The target, a bacterial peptidase S26 domain-containing protein: MSALVEFFLRRVTVEGSSMMPTYLPGERLTAWRRWRAVRPGDVVVVRDPRDPNRWLLKRCVQKVGSQLDLRGDNAQASTDSRDFGLVPSRDVIYLVAAVKPD

The starting binder, a nanobody numbered sequentially along its chain: EVQLVESGGGLVQPGGSLRLSCAASGRTDGDYLMGWYRQAPGKGRELVAGISGYDGDTGYADSVKGRFTISRDNAKNTLYLQMNSLRPEDTAVYYCAFLRLREVGGRVSYTLYWGQGTLVTVSS

Modelled complex:
């Protein structure tokens, strides 16, 4: 369709089980480059605060100022803010959301 | 509704520079992604550069990377394309585009607005 849409829209593949049962390993998700502020409830792709070459898929459960409490939906399989603390909102790369069909 | 008017096109020698402007009017606040396209005679439109209205993040087609710079002035609701080291293959009509995003039921809906275009000719 529009190349501008495809430029800002990315398909990402879920790795690991930290977002189960919401997303399964191997599932392909549609994600948008950040186009609005992150809100509680959003699923985001973020740079791993421990390793800048790694991306994480997590849910924003709350905001504390400009920082985010990011958690996997599968607590037993997720290393997240419960382990490494809050993450700056500027480190979010994508917001996961499907395109609305016409 | 958004209306887009491009300016700054013209005739330029290879190696020269031009700066394109895109003035936006109407409902221009909010959640826009913006870009420049071009269309050479007999070819389809291709994306040249994009910029996020939210955080200013940019991206470029490989054919223009290092030579073109996209930027915006939020106070003037104006999008720019600085084109340097121009080549004959850059000859095209350049179009400004705004992509308005909305959330509907947890999904993203979008509307694409186009300007009328501005001609850039690179010729010796």
């Amino acid at each position: 369709m529009s190349a501008l849409v495809e430029f800002f829209l990315r398909r990402v593949t879920v790795e690991g089980s930290s977002m189960m049962p919401t997303y399964l390993p191997g599932e392909r998700l549609t994600a948008w480059r950040r186009w609005r502020a992150v809100r509680p409830g959003d699923v985001v792709v973020v740079r791993d605060p421990r390793d800048p070459n790694r991306w994480l898929l997590k849910r924003c459960v709350q905001k504390v100022g400009s920082q985010l409490d990011l958690r996997g939906d599968n607590a037993q399989a997720s290393t997240d803010s419960r382990d490494f603390g809050l993450v700056p909102s500027r480190d979010v790369i994508y917001l996961v959301a499907a395109v609305k069909p016409d | 509704e958004v209306q887009l008017v491009e300016s700054g096109g013209g005739l330029v020698q290879p190696g020269g520079s031009l700066r394109l402007s895109c003035a936006a009017s109407g409902r221009t606040d909010g959640d826009y992604l913006m870009g420049w396209y071009r269309q050479a005679p007999g070819k389809g439109r291709e994306l040249v550069a994009g910029i996020s209205g939210y955080d200013g993040d940019t991206g470029y087609a490989d054919s223009v990377k290092g030579r073109f710079t996209i930027s915006r002035d939020n106070a003037k609701n104006t999008l720019y394309l600085q084109m340097n080291s121009l080549r004959p293959e850059d000859t095209a009509v350049y179009y400004c585009a705004f992509l308005r995003l909305r959330e509907v039921g947890g999904r993203v809906s979008y509307t694409l607005y186009w300007g009328q275009g501005t001609l850039v000719t690179v010729s010796s």

The site on the target combines a largely hydrophobic helix (Ala3 to Phe8), an arginine-rich stretch around Trp35, and a loop near Lys100. The nanobody meets the helix with framework and loop residues, the arginine-rich stretch mainly with CDR2 and CDR3, and the Lys100 loop with CDR3. Nothing here has been assayed: structures and effects on binding are all model predictions.

## Candidate 1: D55E

By the model's reckoning, the D55E variant binds about as well as the starting design. In CDR2, Asp55 forms a salt bridge with the target's Arg34, and the longer glutamate preserves it. The extra reach brings no evident benefit, so Asp55 stays.

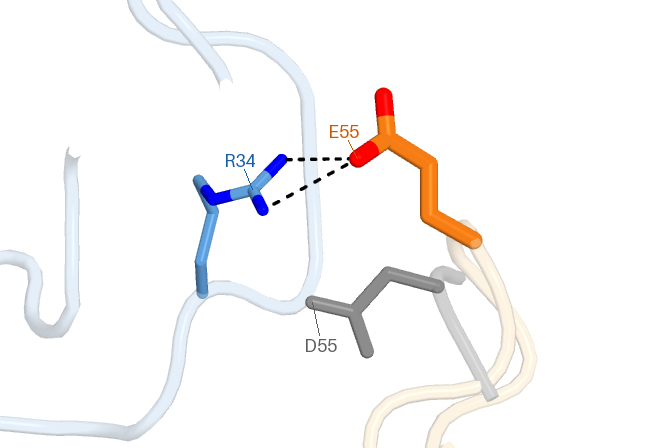
D55E beside the target's Arg34, with the old side chain gray, the new one orange and the target blue. Only one of the repeated predictions is pictured each time, with dashes for its possible hydrogen bonds; some don't hold up in repeat predictions, and the text doesn't count them.

## Candidate 2: L112Y

The L112Y variant is predicted to bind less strongly. Leu112 in CDR3 only grazes the target, whereas tyrosine lies against its Leu4 and Val5 and hydrogen-bonds to their backbone. Contacts shift elsewhere, however: the binder's Tyr37 loses its hydrogen bond to the target's Ser2, and Arg107 leaves the Lys100 loop. These losses may outweigh the gains.

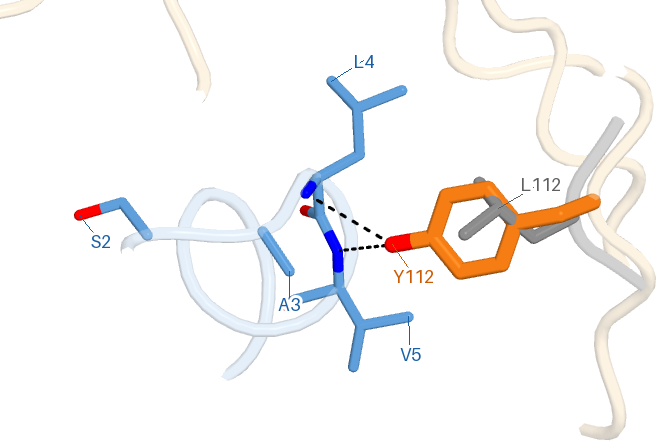
L112Y with target residues Ser2 to Val5.

## Candidate 3: G35R

The G35R variant's predicted affinity falls sharply. The binder's Gly35, in CDR1, sits just within reach of the target's Leu4. With arginine there, the model cannot place the binder reliably, so no contacts can be read. A long, charged side chain presumably fits poorly against the hydrophobic helix.

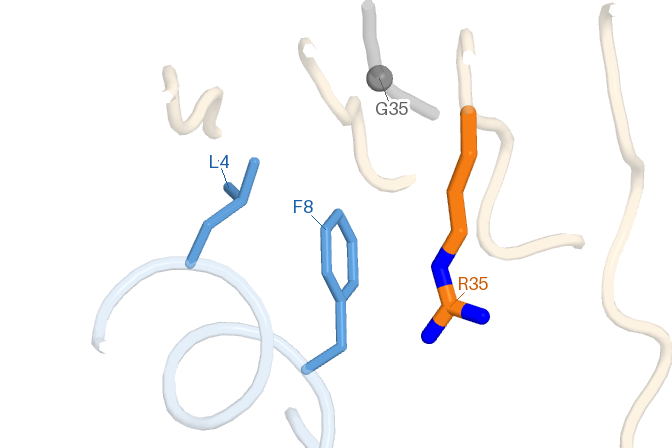
G35R with the target's Leu4 and Phe8.

## Candidate 4: L101Y

For the L101Y variant, the modelled interface binds far worse. Leu101 in CDR3 rests against the target's Trp35, and tyrosine reaches Trp32 as well. Meanwhile, the binder's Asp31 loses Trp35 and its Tyr54 loses Ala37. The ring may crowd neighboring loops, though the contacts hardly explain so large a drop.

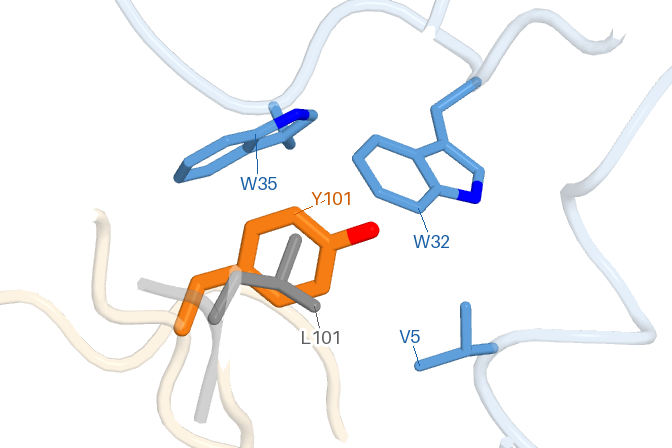
L101Y with the target's Val5, Trp32 and Trp35.

## Candidate 5: D57W

The interface after D57W is predicted to be more stable. Asp57 in CDR2 forms a salt bridge with the target's Arg33. Tryptophan gives that up but lies against the same arginine and reaches Phe7 and Phe8 on the helix. Covering these aromatic rings is plausibly worth more than the charge pair. This becomes the best design so far.

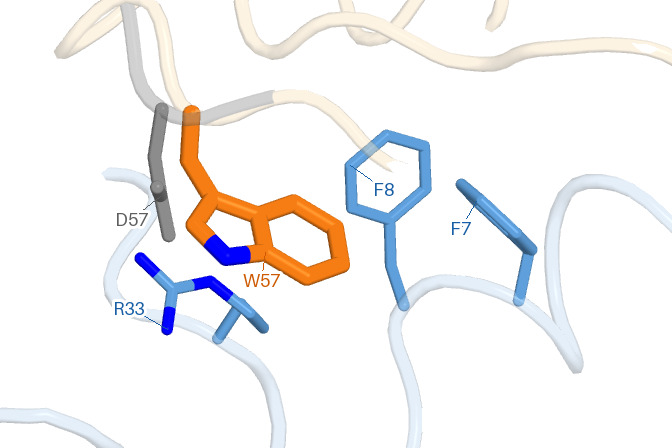
D57W with the target's Phe7, Phe8 and Arg33.

## Candidate 6: S52R

In the model's estimate, the S52R variant is a much weaker binder than the best design so far. Ser52 in CDR2 makes only glancing contact with the target's Phe8 and Arg34, and arginine leaves the complex without a dependable pose. Adding positive charge beside an arginine-rich stretch is a likely cause.

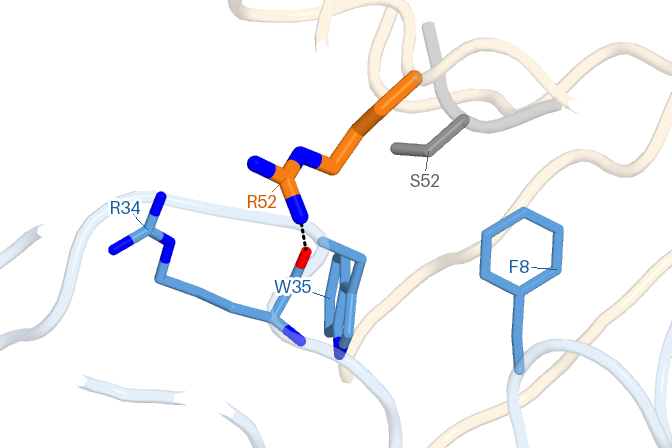
S52R with the target's Phe8, Arg34 and Trp35.

## Candidate 7: S52M

The S52M variant is expected to bind more strongly. Where serine scarcely reaches the target, methionine nestles against its Phe8, Arg33 and Trp35. A flexible, uncharged side chain seems to fill the space between the helix and the arginine-rich stretch, even though the binder's Trp57 loses touch with Phe7. The best design so far now carries D57W and S52M.

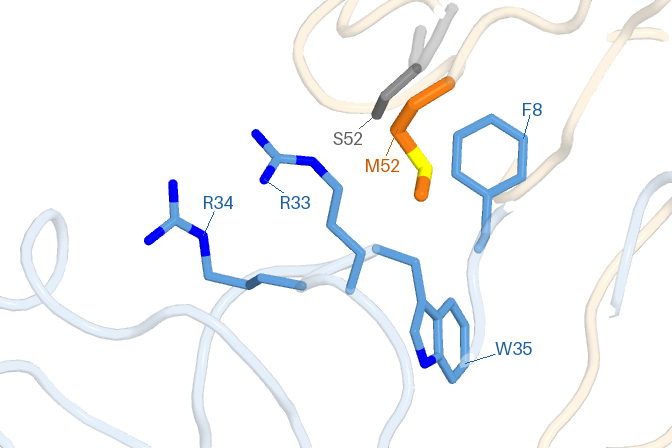
S52M with the target's Phe8, Arg33, Arg34 and Trp35.

## Candidate 8: V108L

The V108L variant's computed affinity decreases. Val108 in CDR3 touches the target's Trp32 and Trp35 while its backbone hydrogen-bonds to Ala98 and Lys100. Leucine keeps the tryptophan contacts but loses those bonds, although the binder's Gly106 picks up Ala98. Valine's beta-branched shape favors an extended backbone, which may hold this pairing in place.

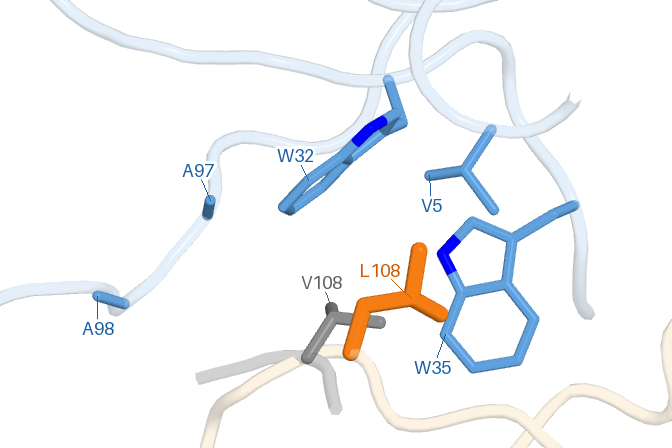
V108L with the target's Val5, Trp32, Trp35, Ala97 and Ala98.

## Candidate 9: Y54M

With Y54M, the interface is expected to bind worse. Tyr54 in CDR2 lies along the target from Arg34 to Ala37, and methionine no longer reaches Ala37. A broad aromatic face probably suits the tryptophan and flat guanidinium groups here better than a narrow chain does.

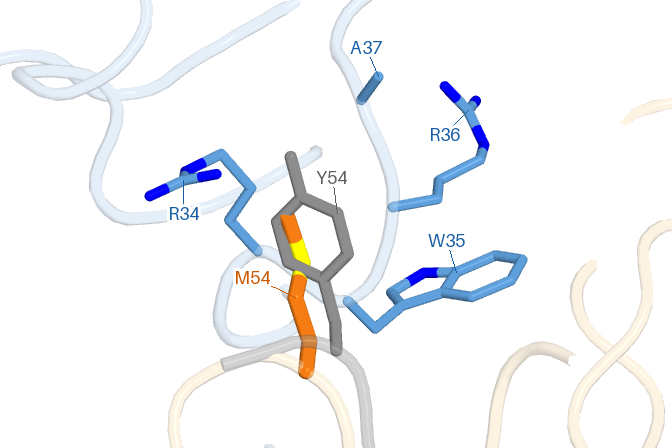
Y54M with target residues Arg34 to Ala37.

## Candidate 10: D31E

The modelled interface after D31E is about as stable as before. Aspartate and glutamate at this CDR1 position both lean on the target's Trp35, and the longer acid gains no salt bridge with nearby Arg36. Asp31 is retained.

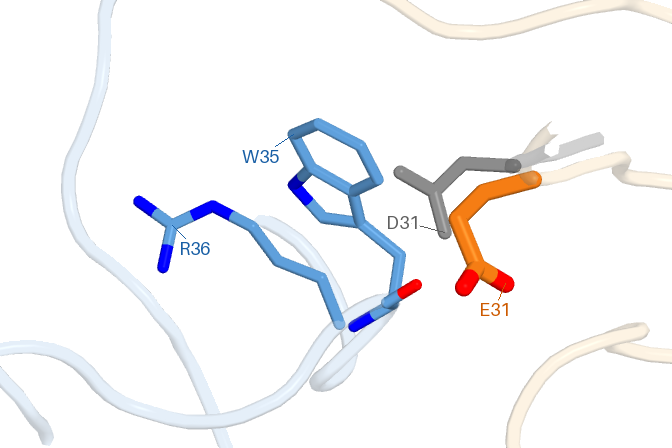
D31E with the target's Trp35 and Arg36.

## Candidate 11: L99W

The model makes the L99W variant a weaker binder than the best design so far. Like the binder's Leu99 in CDR3, tryptophan contacts the target's Leu4 and Val5. Further along the loop, however, Val108 trades its backbone bonds with the target's Ala98 and Lys100 for pairing with Ala97. The bulky ring appears to push CDR3 out of register.

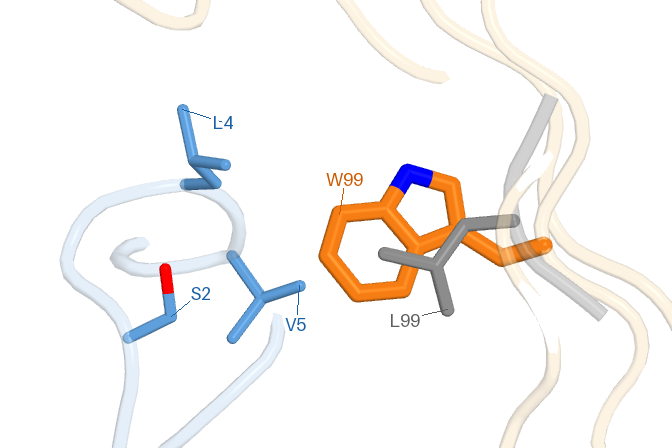
L99W with the target's Ser2, Leu4 and Val5.

## Candidate 12: R107Y

The R107Y variant is predicted to bind about as strongly as the best design so far. Arg107 in CDR3 lies against the target's Ala98 and Lys100, and tyrosine extends this to Val99 and Pro101. The contacts do not explain why wider coverage brings no gain, and Arg107 stays.

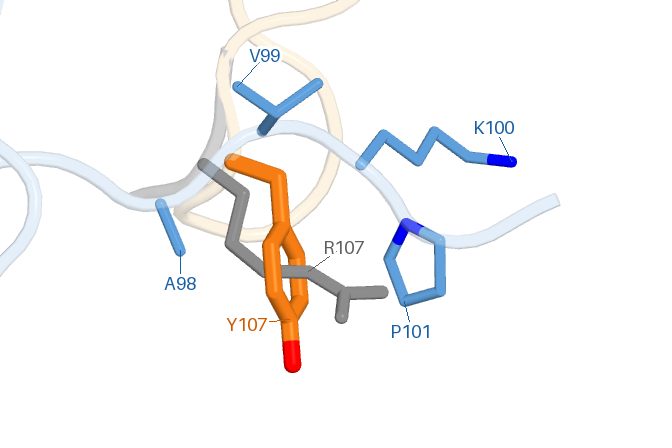
R107Y with target residues Ala98 to Pro101.

## Candidate 13: G35P

The G35P variant's predicted affinity drops. Glycine brushes the target's Leu4, while proline finds no lasting contact. Nearby, the binder's Leu33 loses Leu4 and its Tyr37 loses the hydrogen bond to Ser2. Proline may distort the backbone, and together with G35R this suggests a position with little tolerance for added bulk.

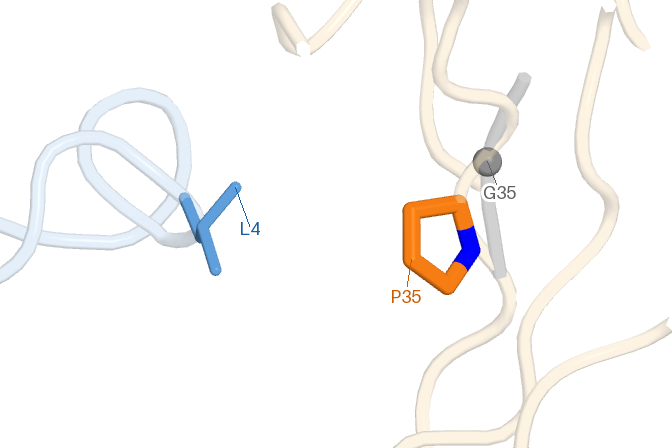
G35P with the target's Leu4.

## Candidate 14: Y54D

For the Y54D variant, the computed interface binds far worse. Aspartate gains a salt bridge with the target's Arg34 but gives up all of tyrosine's packing from Arg34 to Ala37. Methionine preserves much of that packing and suffers less, so surface coverage seems to matter more here than complementary charge.

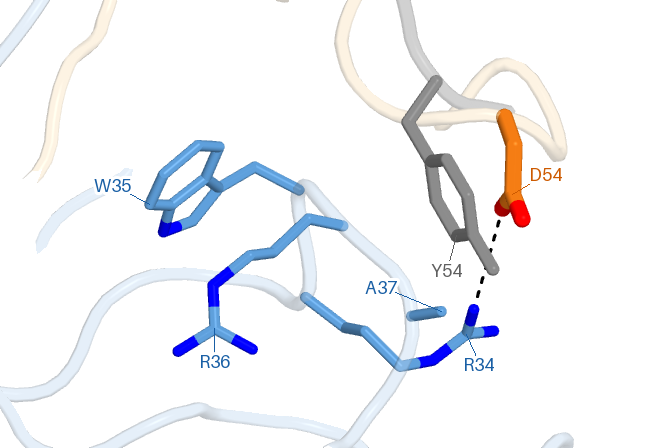
Y54D with target residues Arg34 to Ala37.

## Candidate 15: D55Y

The interface after D55Y is predicted to be less stable. In the best design so far, Asp55 pairs with the target's Arg33. Tyrosine replaces that salt bridge with packing against Arg34, and the binder's Val108 also loses its backbone bonds to the Lys100 loop. Since glutamate is tolerated in the starting design, negative charge is probably what this position supplies.

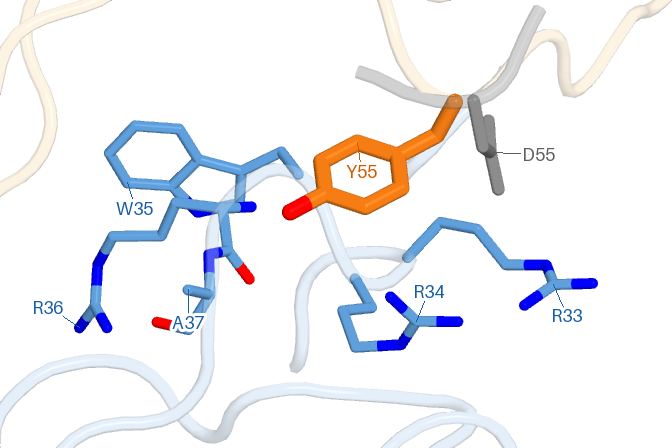
D55Y with target residues Arg33 to Ala37.

## Candidate 16: G50D

By the model's reckoning, the G50D variant is a far weaker binder than the best design so far. Gly50 in CDR2 skims the target's Leu4, Phe7 and Phe8. Aspartate presses against Phe8 and forms a salt bridge with Arg33, but the binder shifts, and its Tyr37 loses hydrogen bonds to Ser2 and Leu4. Glycine likely leaves room for the helix and spares it a buried charge.

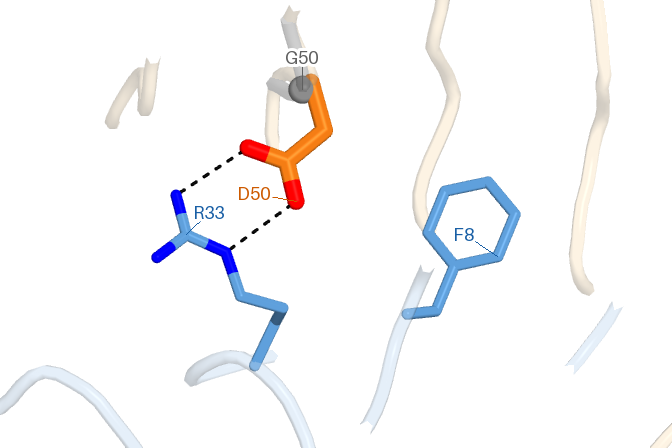
G50D with the target's Phe8 and Arg33, the old binder laid onto the new pose.

## Candidate 17: M52N

The M52N variant is expected to bind less strongly. Asparagine hydrogen-bonds to the backbone of the target's Arg34 but forfeits methionine's packing with Phe8, Arg33 and Trp35. Set beside serine and arginine, this suggests that the position needs both length and nonpolar character.

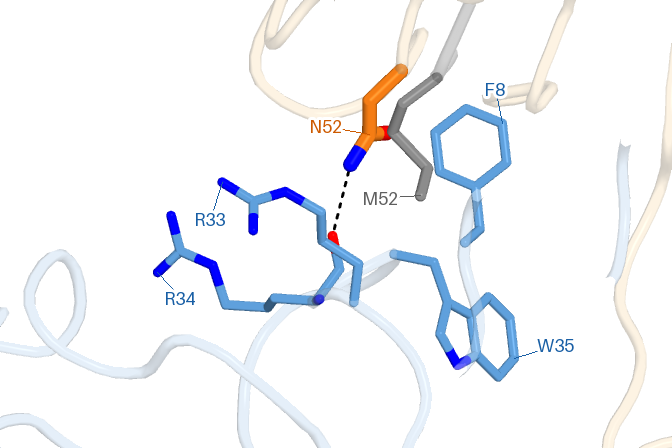
M52N with the target's Phe8, Arg33, Arg34 and Trp35.

## What the target wants

The best design overall is candidate 7, carrying D57W and S52M. It has a confidently modelled interface and is predicted to bind far better than the starting design.

Its sequence: EVQLVESGGGLVQPGGSLRLSCAASGRTDGDYLMGWYRQAPGKGRELVAGIMGYDGWTGYADSVKGRFTISRDNAKNTLYLQMNSLRPEDTAVYYCAFLRLREVGGRVSYTLYWGQGTLVTVSS

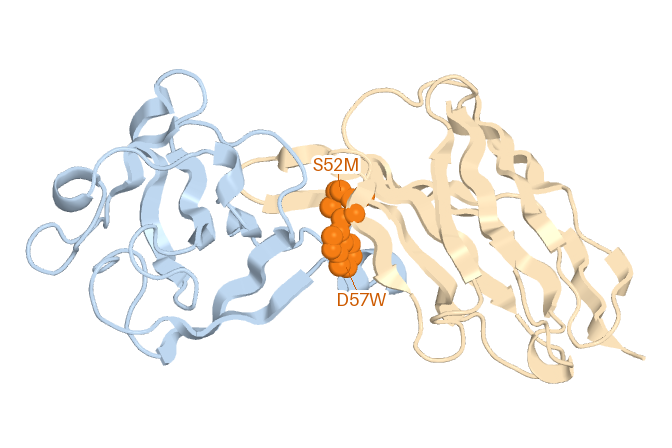
The final complex, with the target pale blue, the binder pale orange and the side chains that differ from the start as orange spheres.

The predictions favor hydrophobic coverage where the target's Phe8 meets Arg33 and Trp35, supplied in CDR2 by a flexible Met52 and an aromatic Trp57. Beside them, binder position 54 does best with a broad ring and position 55 with an acid. The binder's Glu103 pairs with the target's Arg36 and Arg39, and its Tyr37 and Leu47 hold the helix, though no candidate tests these three.

In CDR3, the predictions favor leucine over larger aromatics at positions 99, 101 and 112, and valine at 108, whose backbone pairs with the target's Lys100 loop. Binder positions 31 and 107 accept the alternatives tried.

The changes to avoid are replacing the binder's Gly35 or Gly50 next to the helix, putting a charged or short polar residue at 52, and trading the ring at 54 for a salt bridge. In these models, a new contact is seldom worthwhile if it loosens the hold on the helix or the backbone pairing of CDR3.